The binder covers a patch of β-strands and loops on MinC, a probable septum site-determining protein from Oceanospirillaceae. The patch mixes hydrophobic side chains with charged ones and offers an exposed strand edge. An 86-residue minibinder pairs one of its own strands with that edge and lays two helices on the neighbouring surface.

Target sequence: MKSAAIVMKTGLVPLTTISLRTSSAETLNQELEQRRKEAPALFAGLPCLLDLDGLDPQEARLESLVGLLRQNGLAPVGVRNLHESWQSQCRDLQLADFGQASSRDADTDNTPPPRSVRVYQGNVRSGQQVFWDGDLIIHGMVSAGAEVLAGGDIQIMGALRGRALAGIKGDLQAIVSCLQFDAELVAIAGQYQLFDGQHECKGQAVVIQLQDDQLTLNGDA

Starting binder: SREFRFRLDGADTTLRILRADPDRLDLRVEIRDGDRRRTIDVSFRFTRRKNGRGSMQIFASEELDDSMIIYLYRLARLSDRLLRNQ

Folding the sequences together gives this model.
Amino acid sequence: MKSAAIVMKTGLVPLTTISLRTSSAETLNQELEQRRKEAPALFAGLPCLLDLDGLDPQEARLESLVGLLRQNGLAPVGVRNLHESWQSQCRDLQLADFGQASSRDADTDNTPPPRSVRVYQGNVRSGQQVFWDGDLIIHGMVSAGAEVLAGGDIQIMGALRGRALAGIKGDLQAIVSCLQFDAELVAIAGQYQLFDGQHECKGQAVVIQLQDDQLTLNGDA
Amino acid sequence: SREFRFRLDGADTTLRILRADPDRLDLRVEIRDGDRRRTIDVSFRFTRRKNGRGSMQIFASEELDDSMIIYLYRLARLSDRLLRNQ
């Protein structure tokens, strides 16, 4: 039997993932040099993946970032969370694109992206829905029969007489606040309370949060 | 069964009510994006407690992205349903 010149086997190789949290060459070089001094043998050709999530491609070239790592003895073999504008540089640097973040990157960074804030100017009228994927500020009142929905927080700079549904993507830390409480319904992350207009906080400024799976209203007594 | 049609992010969407009880709302969502077609079954489950309190949960036949969650809340009119059933 003749032996093949190339034998291909699939296996698992654990790789260190390095998350770059800034594009500042000065900051990166200082931190890489410090870590190199602390563990010099580790920085002698360490194969690694670069996690580029959160970096602004307008602030740095991928070539420069890779160059800094190589100057400090690291051996980048691939990237994750590659921005589209860096695709040609990644190819020219012969780095593999490992795609978007996976469970294997859980140890490096799980900070959620910042939520965007929408400011709605005016009153939300009966039958209207106002919604936002992030945090929602209502600069006005929410009338009875009106509804406001947000993936994050809802802040009402006026009366809440209608309905506010915050954290609807599952954010248990979301809050609802208003200057004059008279709501029909408030919900946070699927936990809701209907009100019959006789709540002790009626007419008060309130902050509403989940505590122990229950909505808690904190008034201005 | 009741059926609603709309466009969602450039895709034609059909929403069919499969079951509508005080404690449960089951929907079938059919999304057409060009030649692609997906069907998602969604169940909203309500647990009522004392003093107007309760919870609602969403179950789906596949993972829902954030935009779909928000639109389902809007389309299902969950707040109207909760107020009507109290």
């Amino acid at each position: 039997m003749k032996s093949a010149a190339i034998v291909m086997k699939t296996g698992l190789v654990p790789l260190t993932t390095i998350s770059l949290r800034t594009s500042s060459a000065e900051t990166l070089n200082q931190e890489l040099e410090q870590r190199r001094k602390e563990a010099p043998a580790l920085f002698a050709g360490l194969p690694c993946l670069l996690d580029l999530d959160g970096l602004d491609p307008q602030e740095a070239r991928l070539e420069s970032l890779v160059g800094l790592l190589r100057q400090n003895g690291l051996a980048p073999v691939g990237v994750r969370n590659l921005h589209e504008s860096w695709q040609s540089q990644c190819r020219d640097l012969q780095l593999a694109d490992f795609g978007q973040a996976s469970s294997r990157d859980a140890d490096t960074d799980n900070t959620p992206p910042p939520r965007s804030v929408r400011v709605y100017q005016g009153n939300v009228r009966s039958g209207q829905q106002v919604f936002w994927d992030g945090d929602l500020i209502i600069h006005g009142m929410v009338s009875a029969g009106a509804e406001v929905l947000a993936g994050g927080d809802i802040q009402i700079m006026g009366a809440l007489r209608g309905r506010a549904l915050a954290g609807i993507k599952g954010d248990l830390q979301a809050i609802v606040s208003c200057l004059q409480f008279d709501a029909e319904l408030v919900a946070i992350a699927g936990q809701y309370q209907l009100f019959d207009g006789q709540h002790e906080c009626k007419g008060q400024a309130v902050v509403i949060q989940l505590q122990d799976d229950q909505l808690t209203l904190n008034g201005d007594a | 069964s009741r059926e609603f049609r709309f466009r969602l992010d450039g895709a034609d969407t059909t929403l069919r009510i499969l079951r509508a009880d005080p404690d449960r709302l089951d929907l079938r969502v059919e999304i057409r994006d060009g030649d692609r077609r997906r069907t998602i079954d969604v169940s909203f489950r309500f647990t009522r407690r004392k003093n107007g309190r309760g919870s609602m949960q969403i179950f789906a036949s596949e993972e829902l992205d954030d935009s779909m969650i928000i639109y389902l809340y809007r389309l299902a009119r969950l707040s109207d349903r909760l107020l009507r059933n109290q």

Nothing here is measured: the complexes are computed, and effects on binding are judged from those models. Each round makes replacements in the current lead, the best design so far, and is compared with it. Replaced residues always belong to the binder, and the partners they touch belong to the target.

What do Tyr73→His and Leu82→Tyr do to predicted binding? Tyr73, in the first helix, rests on target Leu149, Leu165 and Ile168, while Leu82, in the second, lies against Leu185 and Tyr192. Decline, and a steep one. No reliable bound arrangement emerges. Histidine may cover the hydrophobic patch poorly, or tyrosine may crowd its neighbours.

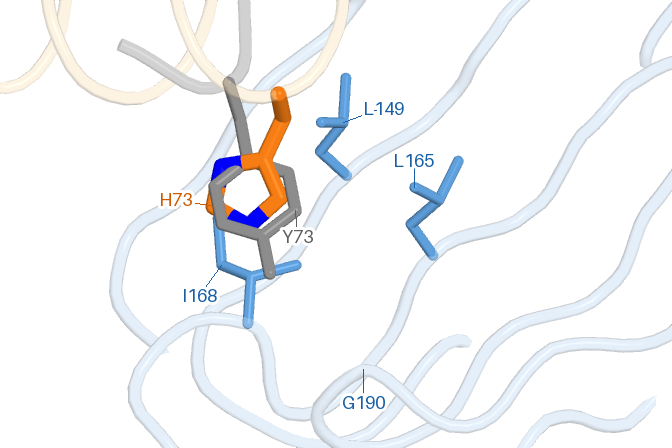
Tyr73→His beside target Leu149, Leu165 and Ile168, with the old side chain gray, the new one orange and target residues blue. In every panel, a dashed line is a polar contact in that particular model; the text counts only contacts that most of the models share.

Are Ile69→Val, Ile70→Pro and Arg74→Phe tolerated without loss of predicted affinity? In the first helix, Ile69 grazes target Ile168, Ile70 sits on Phe131, Asp133 and Ile168, and Arg74 lies along Gln129 and Phe131. No, much of the predicted affinity is lost. The binder cannot be placed with confidence. Proline is a natural suspect because it disrupts helical hydrogen bonding, but it is not tested alone.

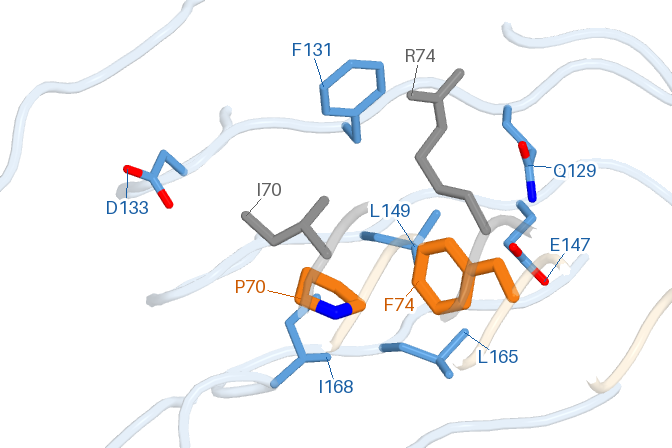
Ile70→Pro and Arg74→Phe near target Gln129, Phe131, Asp133 and Ile168.

Does modelled binding get worse or better with Arg53→Leu, Asp66→Lys and Leu82→Gln? Arg53, on the pairing strand, leans on target Gln193. Asp66, in the first helix, forms a salt bridge with Lys169 close to Asp133, and Leu82 contacts Leu185 and Tyr192. Much worse, most likely. The model offers no trustworthy complex. Facing Lys169 with another positive charge could contribute, as could putting polar glutamine in a hydrophobic site.

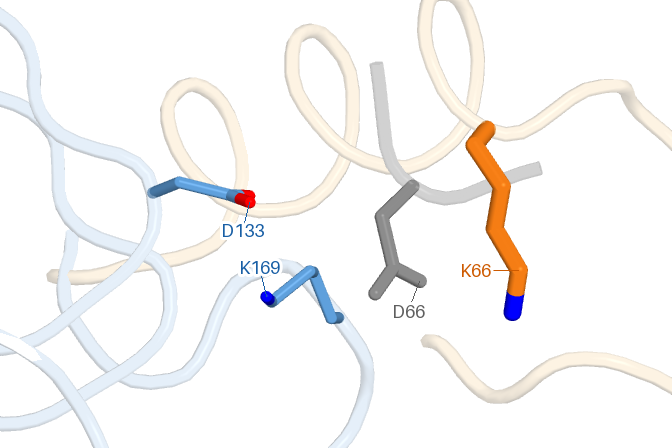
Asp66→Lys beside target Asp133 and Lys169.

Do Gly54→Asp and Ser79→Asp hurt predicted binding? Gly54 pairs backbone to backbone with target Tyr192, and Ser79, in the second helix, hydrogen-bonds to Glu147 and Arg163. Yes, they hurt it badly in the model, which finds no convincing placement. The strand junction may lack room for a side chain, and Asp79 may be repelled by Glu147.

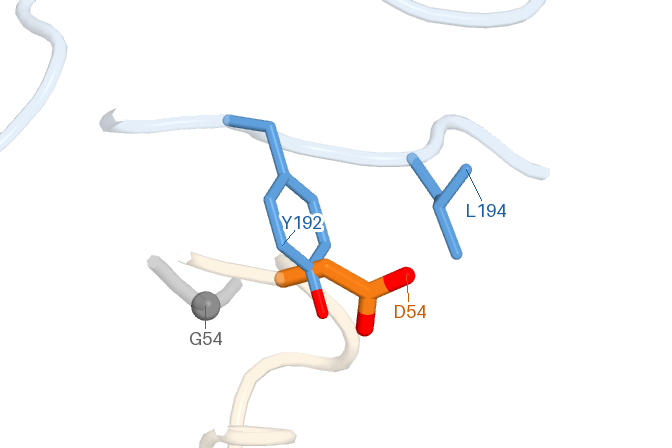
Gly54→Asp beside target Tyr192 and Leu194.

After Leu82→Phe alone, does predicted binding go down? The leucine nestles against target Leu185 and Tyr192. Yes, the prediction drops sharply, and the docking becomes uncertain. Since phenylalanine is also hydrophobic, shape is the likely problem: a rigid ring may not fit. That could also account for the earlier result with tyrosine here.

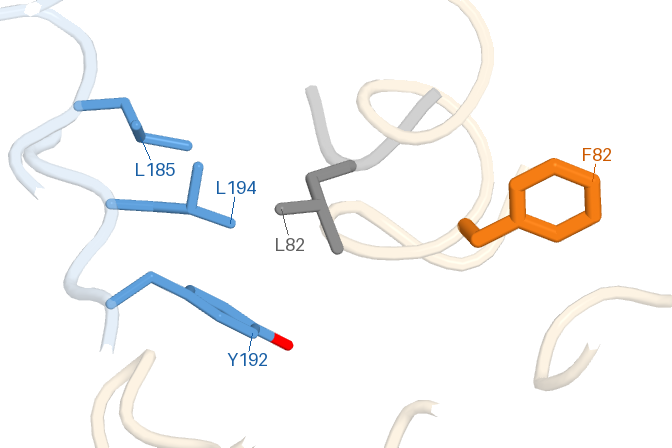
Leu82→Phe among target Leu185, Tyr192 and Leu194.

How would you rate Leu75→His as a modification? Leu75 is in the first helix and has no persistent contact with the target. Beneficial, the model suggests, and this variant becomes the current lead. His75 makes no lasting contact either, and binder Ser79 stops packing against Arg163. The contacts do not explain the gain.

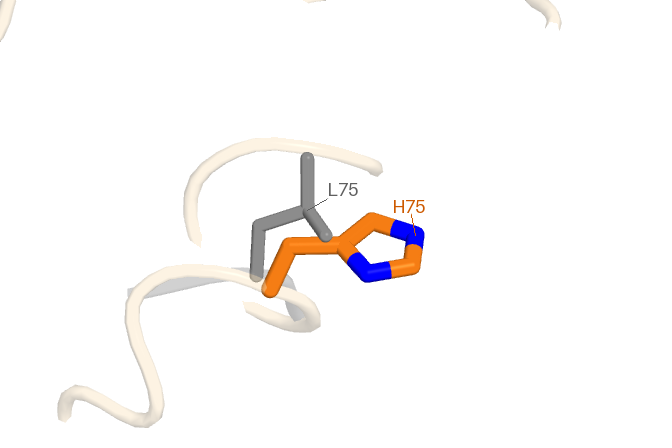
Leu75→His, with no target residue close enough to be drawn.

What verdict describes the predicted effect of Arg45→Trp, Glu63→Phe and Leu83→Ser? Strand residue Arg45 has no regular partner, loop residue Glu63 brushes target Val13, and Leu83, in the second helix, presses on Arg163, Glu184 and Leu194. Decline, by a wide margin. Neither new aromatic residue engages the target, and Ser83 only skims Arg163, Leu185 and Leu194. Lost packing at position 83 is a plausible cause.

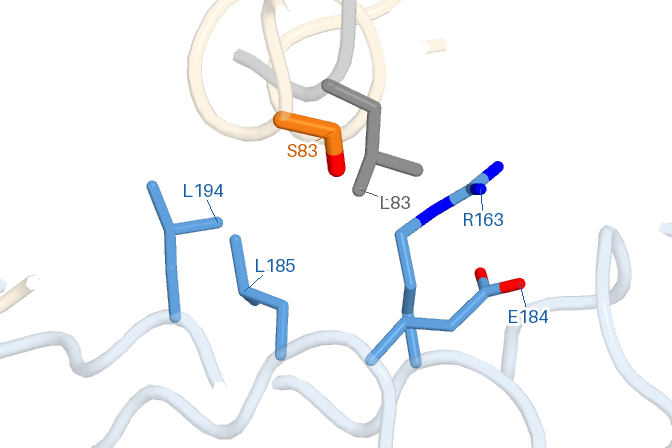
Leu83→Ser near target Arg163, Glu184, Leu185 and Leu194.

Can the binder take Arg45→Glu, Arg49→Gly and Ile70→Phe without losing modelled affinity? Arg45 stands clear of the target, Arg49 on the same strand just reaches Gln191, and Ile70 contacts Phe131, Asp133 and Ile168. No, modelled affinity falls. Glu45 and Gly49 have no steady partners. Phe70 keeps the isoleucine's contacts and adds Trp132, but the binder shifts, perhaps to accommodate the ring. Touching more of the target need not mean fitting it better.

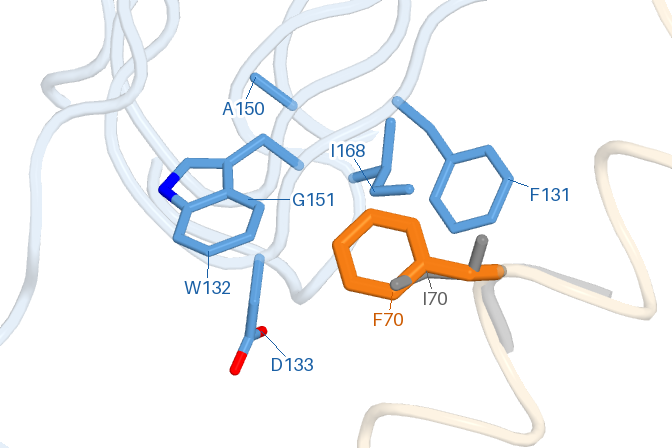
Ile70→Phe beside target Phe131, Trp132, Asp133 and Ile168.

Is binding expected to be worse or better with Asn51→Asp and Arg74→Met? Loop residue Asn51 lightly touches target Gln193 and Leu194. Arg74 hydrogen-bonds to Gln129 and packs against it and Phe131. Far worse, most likely, with no dependable complex to inspect. Methionine cannot replace arginine's side-chain hydrogen bonding, though the new charge at position 51 may share the blame.

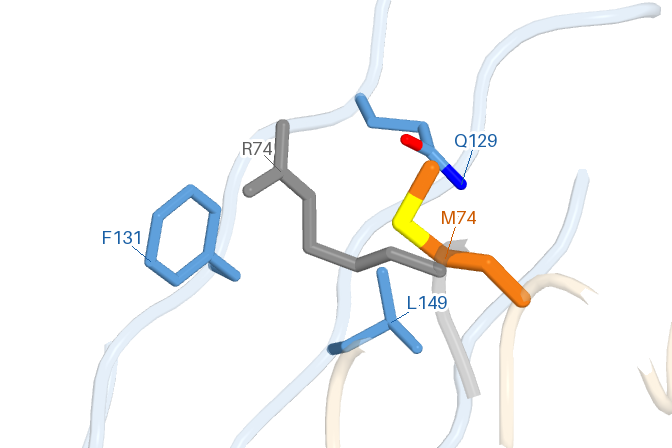
Arg74→Met near target Gln129, Phe131 and Leu149.

Do Thr47→Asp, Met56→Phe and Phe59→Tyr harm computed binding? All three sit on strands. Thr47 grazes target Tyr192, Met56 packs against Gly190 and bonds to its backbone, and Phe59 brushes Leu42. No, computed binding is essentially unchanged, and the current lead stays. Asp47 still grazes Tyr192, while Tyr59 has no steady contact. Phe56 keeps its hold on Gly190 and adds packing on Tyr192, so there seems to be room for a ring here.

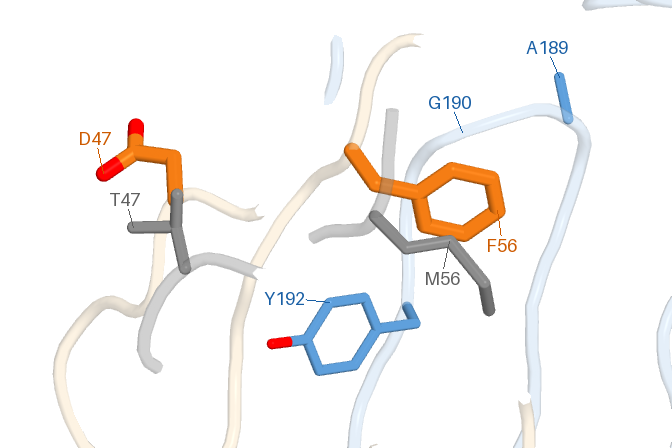
Met56→Phe and Thr47→Asp near target Ala189, Gly190 and Tyr192.

Does predicted binding fall after Asp80→Leu? This aspartate in the second helix forms a salt bridge with target Arg163. Yes, it falls in the model. Leu80 packs against the arginine and binder Ser79 gains contact with Leu165, but the charge pairing is gone. With only one replacement made, this is good evidence that an acidic partner suits Arg163.

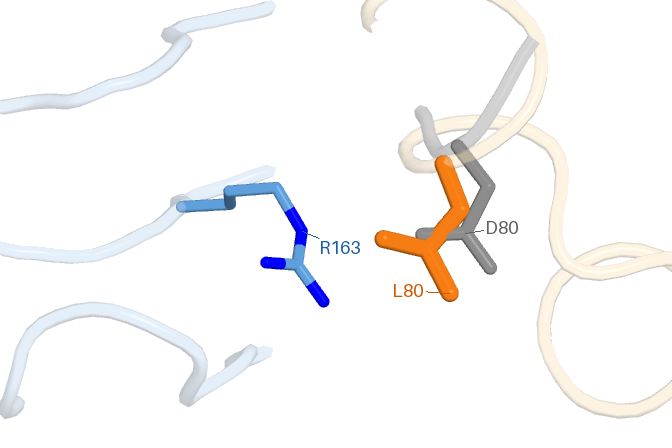
Asp80→Leu beside target Arg163.

What rating do Glu63→Asp, Leu83→Arg and Asn85→Leu deserve? Glu63 is in slight contact with target Val13, Leu83 rests on Arg163, Glu184 and Leu194, and Asn85, in the second helix, has no regular partner. Very harmful, by prediction. Asp63 loses touch, Leu85 just reaches Tyr192, and Arg83 packs only on the like-charged Arg163. Binder Arg49 gains a hydrogen bond to Gln191, but Met56 and Ile69 lose packing on Gly190 and Lys169, respectively. Poorer packing at position 83, perhaps with repulsion, may be responsible.

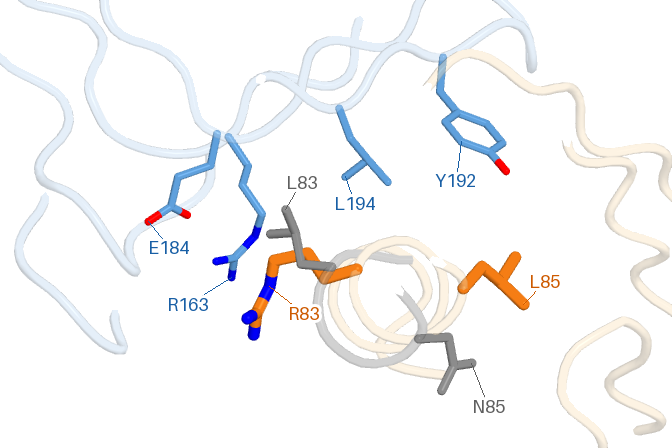
Leu83→Arg and Asn85→Leu near target Arg163, Glu184, Tyr192 and Leu194.

What is the modelled effect of Asp9→Arg on binding? Asp9 lies in a loop with no lasting target contact. None, or nearly so, and the current lead is kept. Arg9 finds no steady partner either, which probably explains why reversing the charge matters so little.

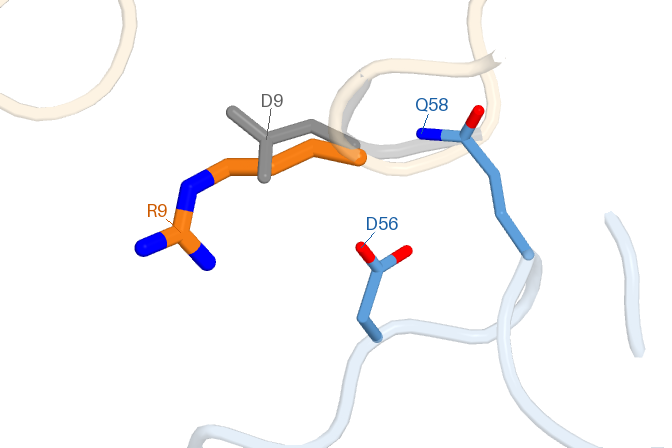
Asp9→Arg with target Asp56 and Gln58.

Are Met56→Phe, Ser79→Ala and Leu82→Ile tolerated without loss of predicted affinity? Met56 meets target Gly190, Ser79 hydrogen-bonds to Glu147 and Arg163, and Leu82 lies on Leu185 and Tyr192. Yes, and predicted affinity even improves, so all three enter the current lead. Phe56 again adds Tyr192, Ala79 trades hydrogen bonds for packing on Arg163, and Ile82 adds Leu194 to the leucine's partners. Binder Ser55 now contacts Gln191, while Asp80 comes near the like-charged Glu147. Snugger hydrophobic packing may be the reason, but no replacement can claim the credit alone.

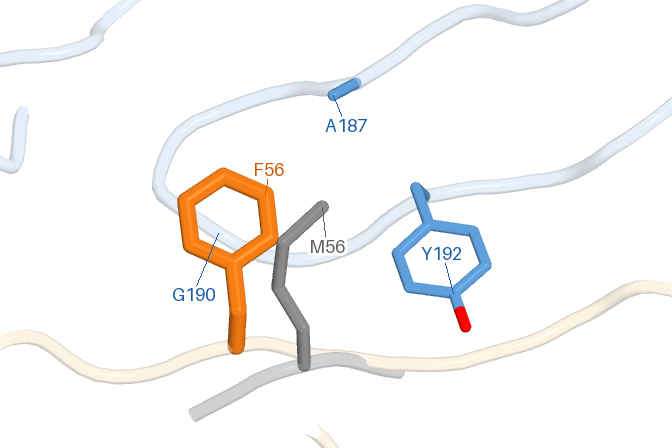
Met56→Phe beside target Ala187, Gly190 and Tyr192.

Which way does predicted binding move with Arg48→Ala and Asp66→Tyr? Strand residue Arg48 skims target Tyr192, and Asp66 makes its salt bridge with Lys169 near Asp133. A long way down, most likely. Ala48 still skims Tyr192. Tyr66 packs on Asp133, Gly151 and Lys169 and hydrogen-bonds to the Gly151 backbone. The binder shifts, and its Arg74 exchanges a backbone hydrogen bond to Gln129 for packing. The bulky ring may be pushing the helix out of place.

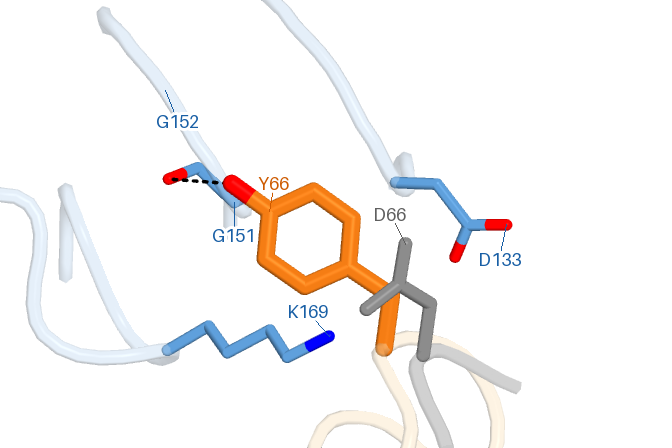
Asp66→Tyr among target Asp133, Gly151, Gly152 and Lys169.

Do Asp9→Arg, Leu72→Pro and Leu83→Arg hurt modelled binding? Neither Asp9 nor Leu72, in the first helix, holds on to the target, whereas Leu83 contacts Arg163, Glu184 and Leu194. Yes, severely, according to the model. Arg9 and Pro72 have no steady partners, and Arg83 retains only Leu194. The binder moves, bringing its Arg77 close to the like-charged target Arg163. Since Asp9→Arg was neutral alone, a distorted helix or poorer packing at position 83 is the likelier cause.

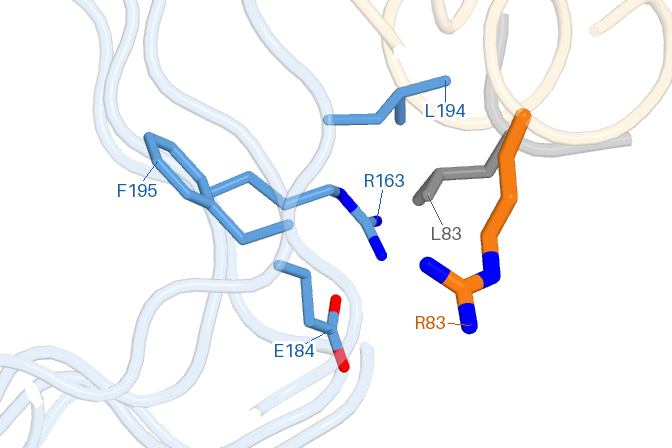
Leu83→Arg near target Arg163, Glu184, Leu194 and Phe195.

After Phe4→Glu and Ala76→Ser, does predicted binding go down? Phe4 is in the first strand and Ala76 in the first helix, both without stable target contacts. No, the prediction goes up instead, and both are kept. Neither new residue engages the target. Elsewhere, binder Ile70 gains packing on Lys169, Tyr73 hydrogen-bonds to the Ala189 backbone, and Arg74 gains a hydrogen bond to Gln129. Binder Ser55 leaves Gln191, and Asp66 loses both its salt bridge and its closeness to Asp133. The effect appears indirect, perhaps a subtle reseating of the helix.

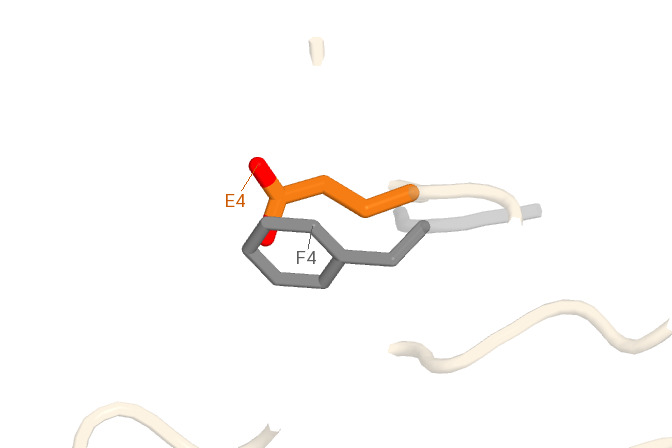
Phe4→Glu, with no target residue near enough to be shown.

This design is the best overall, with a confidently modelled interface and far better predicted binding than the start. It carries Phe4→Glu, Met56→Phe, Leu75→His, Ala76→Ser, Ser79→Ala and Leu82→Ile.

Final binder: SREERFRLDGADTTLRILRADPDRLDLRVEIRDGDRRRTIDVSFRFTRRKNGRGSFQIFASEELDDSMIIYLYRHSRLADRILRNQ

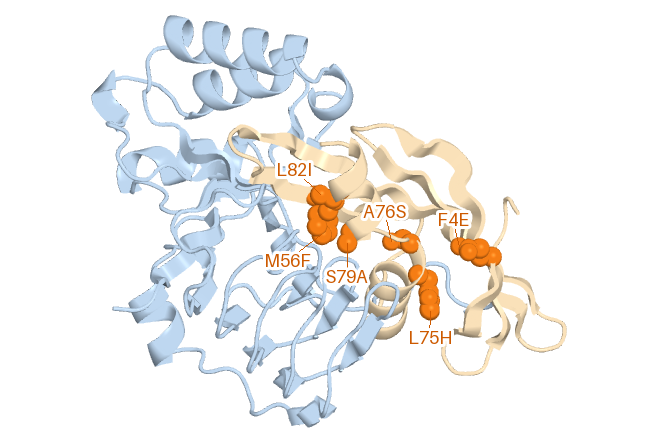
The final complex, with the target pale blue, the binder pale orange and side chains that differ from the start as orange spheres.

For this target, the predictions favor a binder strand whose Gly52, Gly54 and Phe56 pair with the backbone of target Leu194, Tyr192 and Gly190, with binder Arg53 lying on Gln193. Position 56 accepts either methionine or an aromatic ring.

In the first helix, they favor isoleucine at 70 against target Phe131, tyrosine at 73 over Leu165 and Ile168, and arginine at 74 bonding to Gln129. Aspartate suits position 66, although its salt bridge with Lys169 appears dispensable. In the second helix, they favor alanine or serine at 79, an acid at 80 for target Arg163, a branched aliphatic residue at 82 against Tyr192, and leucine at 83 across Arg163, Glu184 and Leu194.

The predictions argue most directly against phenylalanine at 82 and against removing the acid at 80. Evidence from combined replacements also discourages proline in the first helix, rings at 66 or 70, lysine at 66, aspartate at 54 or 79, and serine or arginine at 83. Positions without target contacts remain worth exploring, since some changes there improve the modelled binding.